# Shaping a Nanobody Against a Betaproteobacterial Recombinase

The target is a recombinase from Betaproteobacteria, and the chain used here may be one domain of the full protein. Recombinases are proteins that rearrange or exchange stretches of DNA.

Target sequence: MSARLYKEFVLSGPAVWQLVKELVREHAKAYIERGTPLRVIFTTEERRRSVEANAHYWGYVLRSIAEQAWVNDRQFDADTWHEYYAGLYCPKVEFVLPTGEIATRRKSTSEMGQKEFAEYVTRVQSNAAQEHAVEFTNGF

The binder is a nanobody, a single antibody domain that reaches its target mainly through three loops, CDR1, CDR2 and CDR3. Both chains are numbered sequentially, not by an antibody scheme.

Starting binder sequence: EVKLVESGGGLVQPGGSLRLSCAASGSTSSIRRMGWYRQTPGKQRDLVADIFLGIMTRYGDSVKGRFTISRDNTKNTVYLQMNSLKPEDTAVYYCYGWVKGGFDYWGQGTQVTVSS

The predicted pose of the binder on its target:
């Protein structure tokens, strides 16, 4: 079975960049010759935390709401609560249609940065606690 | 695509009542939220009331207890019953609709004027 190379670096300073350069120098040609060239992804460290924040929102916040909140003697699933709160708290954005007309839509939570998303999730939790008596505790 | 058409605006004396209607046509089964905003000249549109999935309602603070939003059983028309009208309720009232993953939709507006 094939071996694969997987390395992550946080470019916190010039010394780390030298390590990245050396890894590429040592391995890139061999992987090109194998037909499996190295793939390099540059992203900010904040992107990784946004993924974790999204998992917390769906797996804990929305799940807690779906399990605890009752509206007119009904409960709703996490997707429905997401639509409800996204419709309340996602800001409107403007964009230009191919025709040149200006239109608006609501920003998706997936378009939010880490800080904006954390603020959004806080608003969701506050409303759910206040208006729907949802408790956000760690259970144990 | 969704088209929203308002009706029921007009002139009314203080303390009177009006009922606004908003008929939706087109891809109406995809509408998740419908409601009403109002605007006076030089100001931004303010929420009056909305209803999500025909069930969850919200009201602006200045209209709570006086206005009631409701939906037709067919889910194609929403109504705004406006009671105990005051001069400060004078505005253009816009129907608003939101489709999941789509655009916000607005009606053209209907004038409500409250004066003696």
């Amino acid at each position: 079975m094939s071996a694969r190379l997987y390395k992550e670096f946080v470019l916190s300073g010039p010394a780390v960049w030298q390590l990245v350069k050396e890894l590429v120098r040592e391995h890139a040609k061999a992987y090109i010759e194998r037909g499996t060239p190295l793939r390099v992804i540059f992203t900010t460290e904040e992107r990784r935390r946004s993924v974790e924040a999204n998992a917390h929102y769906w797996g804990y916040v929305l799940r807690s709401i779906a399990e605890q909140a009752w509206v007119n003697d009904r409960q709703f699933d996490a997707d429905t609560w997401h639509e409800y709160y996204a419709g309340l708290y996602c800001p409107k954005v403007e964009f230009v249609l191919p025709t040149g007309e200006i239109a608006t839509r609501r920003k998706s939570t997936s378009e939010m940065g880490q800080k904006e998303f954390a603020e959004y999730v806080t608003r969701v939790q506050s409303n759910a606690a206040q208006e729907h008596a949802v408790e956000f505790t760690n259970g144990f | 695509e969704v088209k929203l058409v308002e009706s029921g605006g007009g002139l009314v004396q203080p303390g009177g009542s009006l009922r606004l209607s908003c008929a939706a046509s087109g891809s109406t089964s995809s509408i998740r939220r419908m409601g009403w905003y109002r605007q006076t000249p030089g100001k931004q549109r303010d929420l009056v009331a909305d209803i999500f999935l025909g069930i969850m309602t919200r009201y602006g603070d200045s209209v709570k207890g006086r206005f009631t939003i409701s939906r037709d059983n067919t889910k194609n028309t929403v109504y705004l019953q406006m009671n105990s009208l005051k001069p400060e309720d004078t505005a253009v009232y816009y129907c608003y609709g939101w489709v999941k993953g789509g655009f916000d939709y607005w009606g053209q507006g209907t004038q409500v004027t409250v004066s003696s």

Nothing here was measured: the structures and the binding outcomes alike were computed by models.

The site centers on target helix residues T80 to L88, flanked by loop residues V71 to F76 and by strand residues K92 and R106. It therefore mixes greasy surface (F76, W81, Y84, L88) with charge of both signs (E83 against K92 and R106). In the starting model, the binder's CDR2 covered much of the greasy part, R32 in CDR1 and K100 in CDR3 formed salt bridges with target E83, and D104 in CDR3 paired with target K92.

Each design below altered the incumbent, meaning the best design so far.

## CDR2 over the aromatic patch

The first design carried one CDR2 substitution, M56I. If it were made, binding of this binder to the target would probably be improved. M56 had lain against target F76, W81 and Y84. I56 kept all three contacts and added V71. A plausible reason is that isoleucine, equally greasy but branched, filled this nonpolar patch more fully. I56 was carried forward.

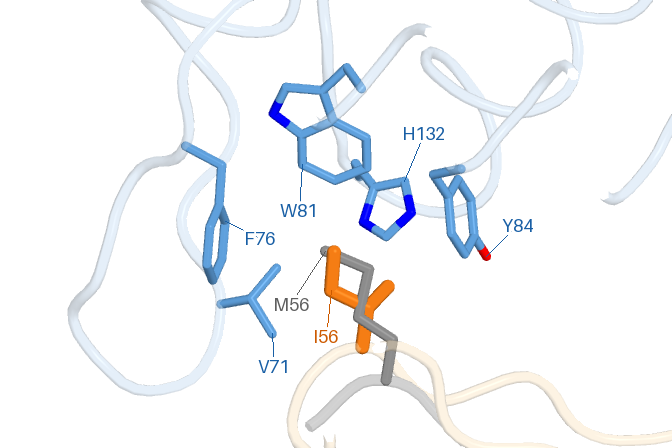
M56I beside target residues V71, F76, W81, Y84 and H132, with the old side chain in gray, the new one in orange and the target in blue. The close-ups each come from a single predicted structure, whose polar contacts are dashed; the text goes by what most predictions agree on, which may be fewer bonds.

## Positions spread over all three loops

The next design combined R33L in CDR1, I55V in CDR2 and G102Y in CDR3. In terms of binding the target, the trio presumably made the binder superior to the incumbent. R33 had hydrogen-bonded to the backbone of target Y84 and rested on Y84 and L88; L33 made no steady contact. V55 kept F76 and added V71. Y102 touched target R106 only lightly, while the unchanged D104 gained a salt bridge with R106 alongside the one with K92. That extra charge pairing may have helped, but the three substitutions cannot be separated. All three were carried forward.

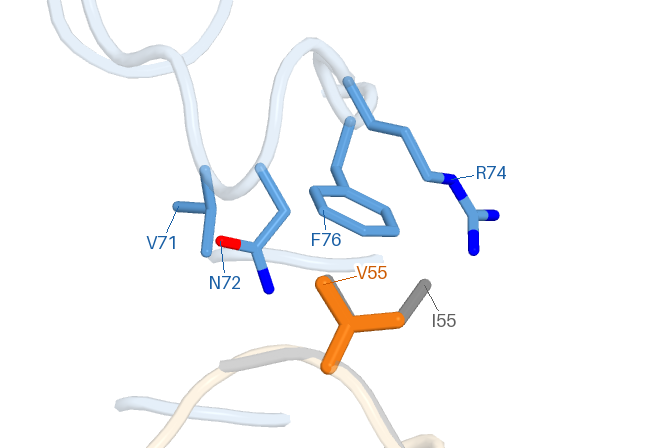
I55V beside target residues V71, N72, R74 and F76.

R32K in CDR1 then came together with Y96F and F103S in CDR3. The short version for the three: likely far worse binding. R32 had paired with target E83 and packed against it, whereas Y96 and F103 had made only slight contacts, with R106 and with F95 and T104. The model could not place the new side chains with confidence. Lysine keeps the positive charge of arginine, so charge alone does not account for the fall, and no single substitution can be blamed. The incumbent stood.

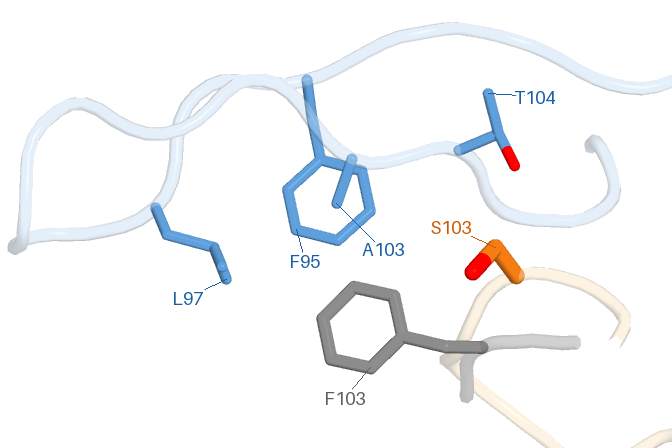
F103S beside target residues F95, L97, A103 and T104.

W98E changed a single CDR3 residue. If it were made, binding would probably be badly compromised. W98 had lain against target G87, and the model gave no reliable placement for E98. Replacing a broad aromatic ring with a smaller, charged side chain probably cost nonpolar contact here. W98 was kept.

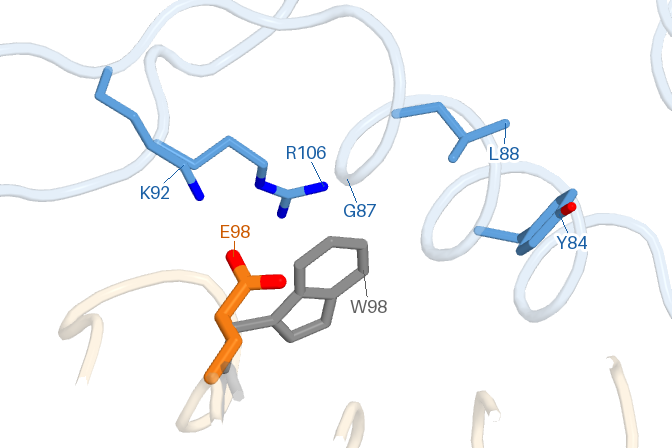
W98E beside target residues Y84, G87, L88, K92 and R106.

The following design joined R32S in CDR1, L53I in CDR2 and Y96W in CDR3. In terms of binding the target, this presumably left the binder far inferior to the incumbent. R32 had held its salt bridge with target E83, L53 had grazed F76 and T80, and Y96 had grazed R106. None of the replacements was placed confidently. Serine has no charge to offer E83, which may have contributed, but the other two changes could have mattered as well. None was adopted.

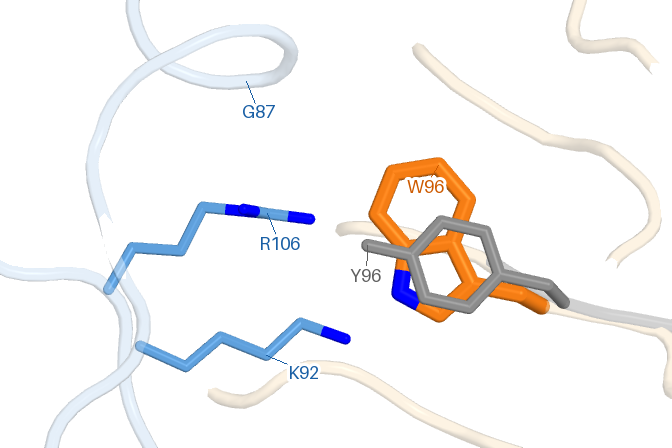
Y96W beside target residues G87, K92 and R106.

## The CDR2 rim and the CDR3 tryptophan

L53S tested CDR2 position 53 by itself. The short version: likely far worse binding. L53 had made only light contact with target F76 and T80, and S53 had no dependable position in the model. Serine is smaller and polar, a poorer match for F76, yet so large a predicted drop is more than those slight contacts explain. L53 stayed.

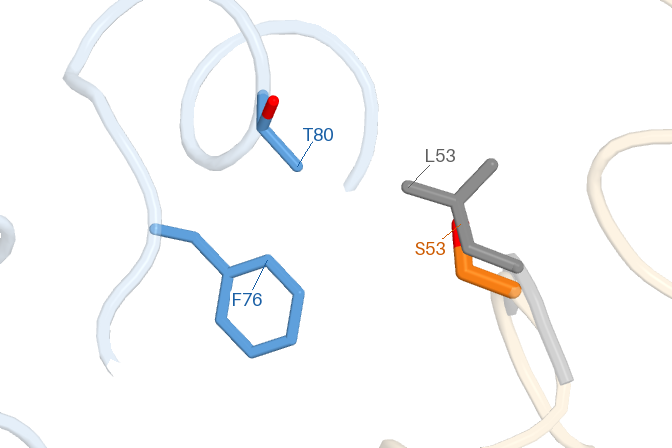
L53S beside target residues F76 and T80.

Next, R58L in CDR2 was combined with W98S and K100H in CDR3. If all three were made, binding would probably be severely compromised. R58 had packed against target L88, W98 against G87, and K100 had by now only skimmed E83. The new side chains were not placed with confidence. Losing the tryptophan's aromatic surface may have contributed, in keeping with W98E, but the shares of the three remain unknown. The incumbent was unchanged.

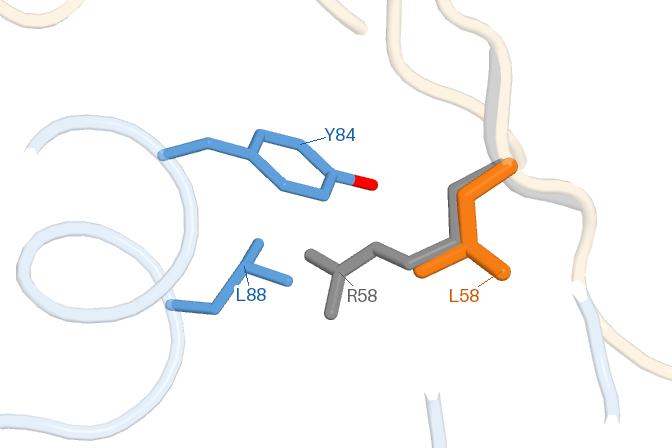
R58L, laid onto the earlier design's pose, beside target residues Y84 and L88.

V55Q returned to CDR2. In terms of binding the target, it presumably made the binder about on par with the incumbent. V55 had packed against target V71 and F76. Q55 kept F76, gave up V71 and formed a hydrogen bond with N72. The polar contact may roughly have repaid the lost greasy one. With no predicted gain, V55 remained.

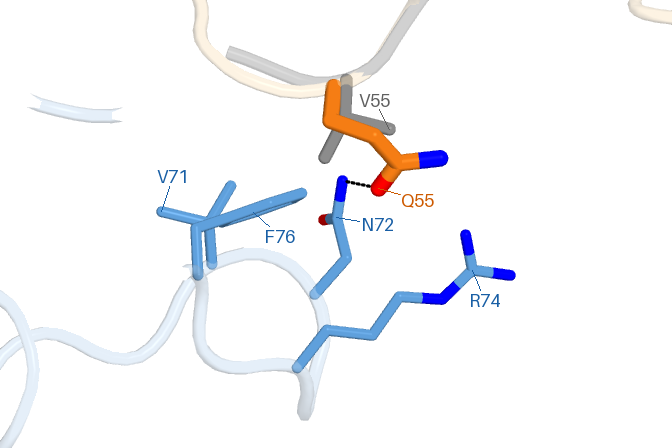
V55Q beside target residues V71, N72, R74 and F76.

## The CDR2 phenylalanine and the CDR3 acid

F52L in CDR2 was made together with Y102F and D104E in CDR3. The short version for the set: likely far worse binding. F52 had packed against target E83 and Y84, Y102 had brushed R106, and D104 had bridged K92 and R106. The model offered no trustworthy placement for any replacement. Leucine lacks the aromatic ring of F52, a possible cost, but this design could not show which substitution did the harm. None was carried forward.

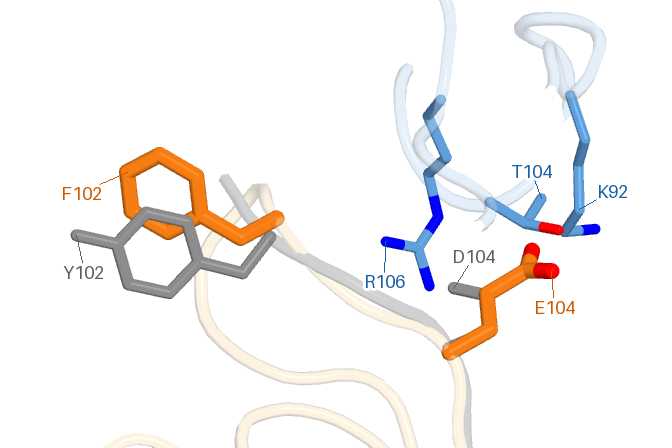
Y102F and D104E, laid onto the earlier design's pose, beside target residues K92, T104 and R106.

D104E was then made alone. If it were made, binding would probably be improved. E104 kept both salt bridges, with target K92 and R106. Elsewhere, F52 gained packing on T80, and the side chain of Y102 gained a hydrogen bond to the backbone of E83. Glutamate carries the same charge as aspartate on a longer side chain, which may have suited this basic pair better. On its own, then, this substitution did not reproduce the previous design's fall. E104 was carried forward.

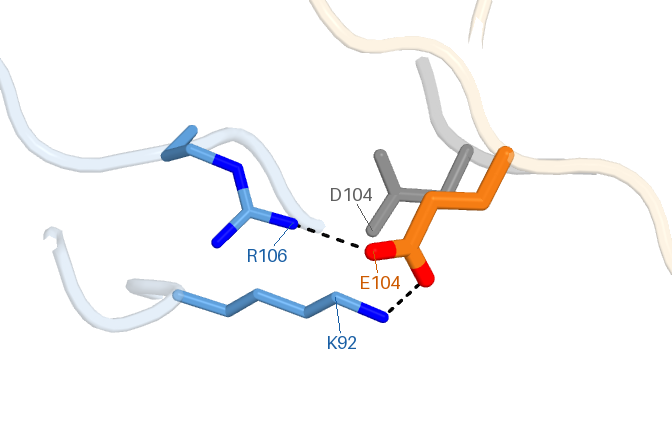
D104E beside target residues K92 and R106.

I56W went back to the middle of CDR2. In terms of binding the target, it presumably made the binder far inferior to the incumbent. I56 had packed against target V71, F76, W81 and Y84; W56 had no confident position. Tryptophan is also greasy, so its much greater bulk is the likelier problem. I56 was retained.

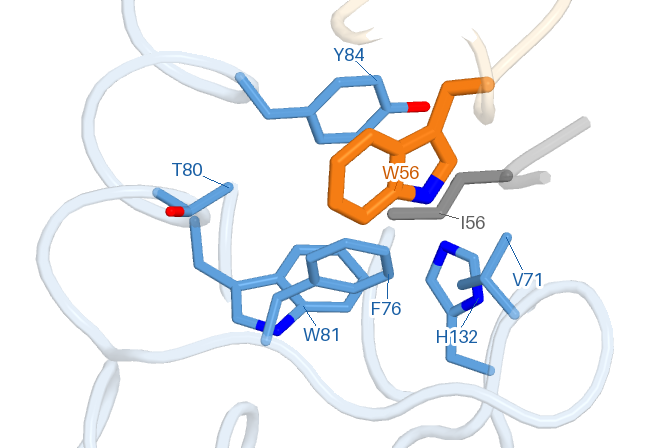
I56W beside target residues V71, F76, T80, W81, Y84 and H132.

## CDR3 position 102 and its CDR2 neighbors

By now Y102 was well engaged: it packed against target E83, A86, G87 and R106 and hydrogen-bonded to the backbone of E83. Y102K replaced it with lysine. The short version: likely far worse binding. K102 kept only the packing on R106. F52 also lost its contact with T80, and W98 its contact with E83. The missing hydrogen bond and aromatic ring probably both counted. Y102 stayed.

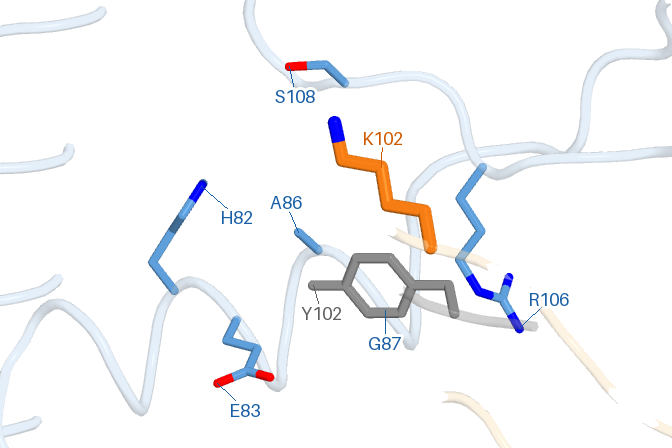
Y102K beside target residues H82, E83, A86, G87, R106 and S108.

Y102F removed little more than the tyrosine's hydroxyl group. If it were made, binding would probably be compromised, though the predicted loss was less severe than with lysine. F102 made no steady contact with the target, and W98 again lost E83. Since phenylalanine keeps the ring but cannot form the hydrogen bond, the hydroxyl appears to matter. The incumbent stood.

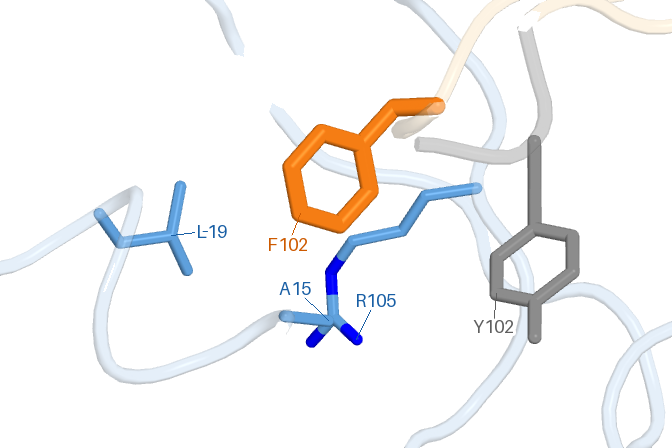
Y102F, with the old binder laid onto the new pose, beside target residues A15, L19 and R105.

R58A shortened a CDR2 side chain. In terms of binding the target, it presumably made the binder far inferior to the incumbent. R58 had packed against target L88; A58 merely skimmed Y84. Alanine is probably too short to cover L88 as the long arginine did. R58 was kept.

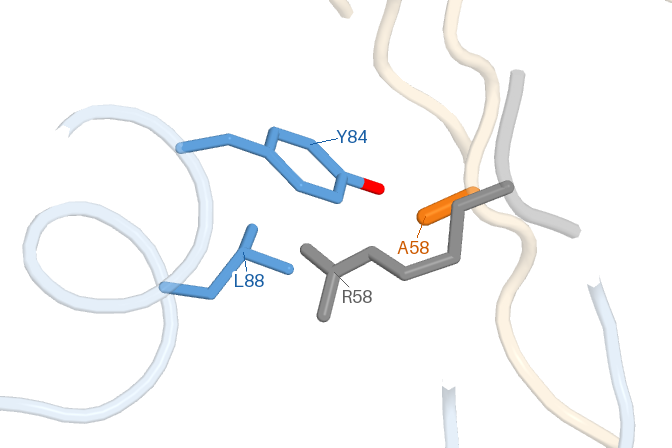
R58A beside target residues Y84 and L88.

Y102R put another positive charge at position 102. The short version: likely far worse binding. R102 packed against target R106 and hydrogen-bonded to its backbone, but the contacts with E83, A86 and G87 were gone. A new hydrogen bond apparently did not make up for the tyrosine's broader set of contacts. Y102 remained.

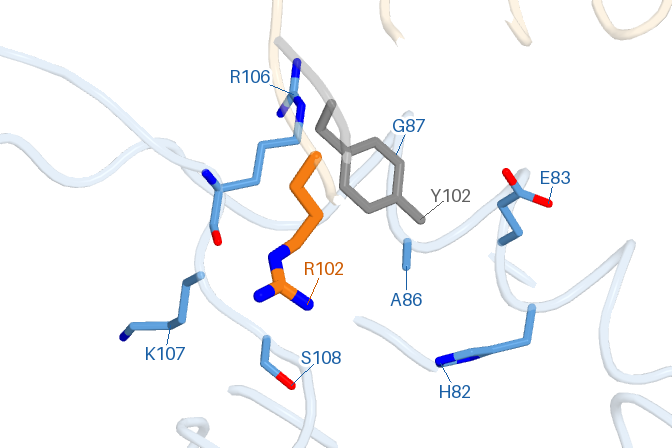
Y102R beside target residues H82, E83, A86, G87, R106, K107 and S108.

L53F placed an aromatic ring at the CDR2 rim. If it were made, binding would probably be badly compromised. L53 had only grazed target F76 and T80, and F53 could not be placed reliably. Phenylalanine is greasy but larger, so size may be the trouble, though such light contacts do not explain the scale of the loss. L53 stayed.

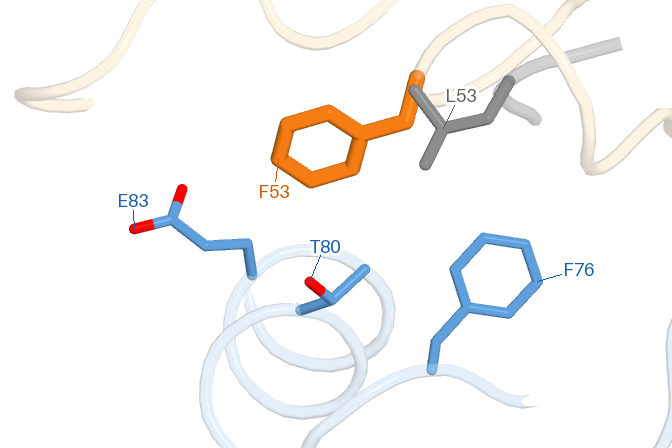
L53F beside target residues F76, T80 and E83.

Y102D tried a negative charge at position 102. In terms of binding the target, it presumably made the binder far inferior to the incumbent. D102 still packed against target R106, but lost the hydrogen bond to the backbone of E83 and the contacts with E83, A86 and G87. F52 lost T80 and W98 lost E83 as well. Being opposite in charge to R106 was evidently not enough in the model. Y102 was kept.

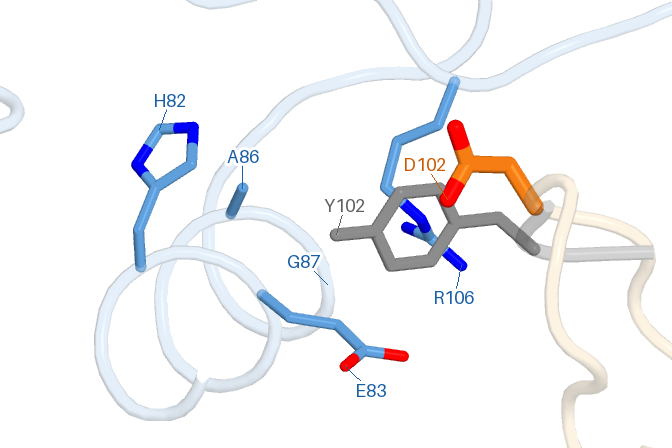
Y102D beside target residues H82, E83, A86, G87 and R106.

## The assembled interface

The best design overall was the one that had stood since D104E. It differs from the start by M56I, R33L, I55V, G102Y and D104E, and its binding is predicted to be far better.

Final binder sequence: EVKLVESGGGLVQPGGSLRLSCAASGSTSSIRLMGWYRQTPGKQRDLVADIFLGVITRYGDSVKGRFTISRDNTKNTVYLQMNSLKPEDTAVYYCYGWVKGYFEYWGQGTQVTVSS

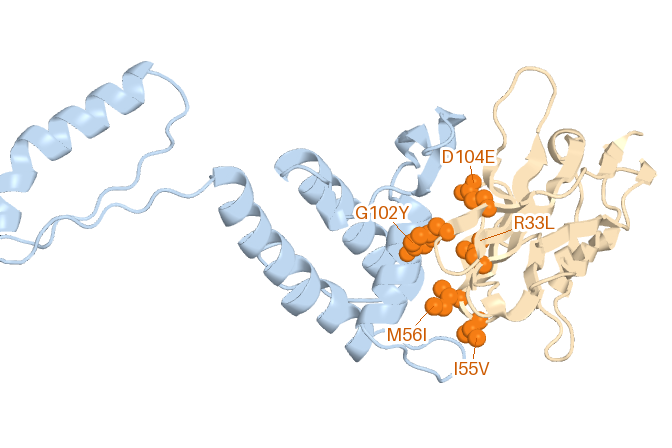
The whole final complex, with the target in pale blue, the binder in pale orange and the side chains that differ from the start as orange spheres.

## What this target wants from a binder

The predictions favor a greasy CDR2 center. Over target V71, F76, W81 and Y84, position 56 did best with isoleucine; methionine was weaker and tryptophan far worse. Position 55 was more forgiving, with valine and glutamine about equal. Leucine is worth keeping at 53, where serine and phenylalanine both failed badly in the model, for reasons its light contacts leave unclear. At 58, a long arginine over target L88 was favored over alanine.

In CDR3, position 102 wants tyrosine, which combines a ring with a hydrogen bond to the backbone of target E83. Phenylalanine was predicted to be worse, and lysine, arginine and aspartate far worse. Position 104 wants an acid facing target K92 and R106, with glutamate favored over aspartate. Position 98 favors tryptophan over glutamate.

Other lessons are less certain. R32 pairs with target E83, and F52 packs beside it, but both were changed only in company, so their individual worth is unproven. The same holds for the benefit of R33L. What the predictions advise against is excess bulk at 56, a charged side chain at 102, and trimming the arginine at 58.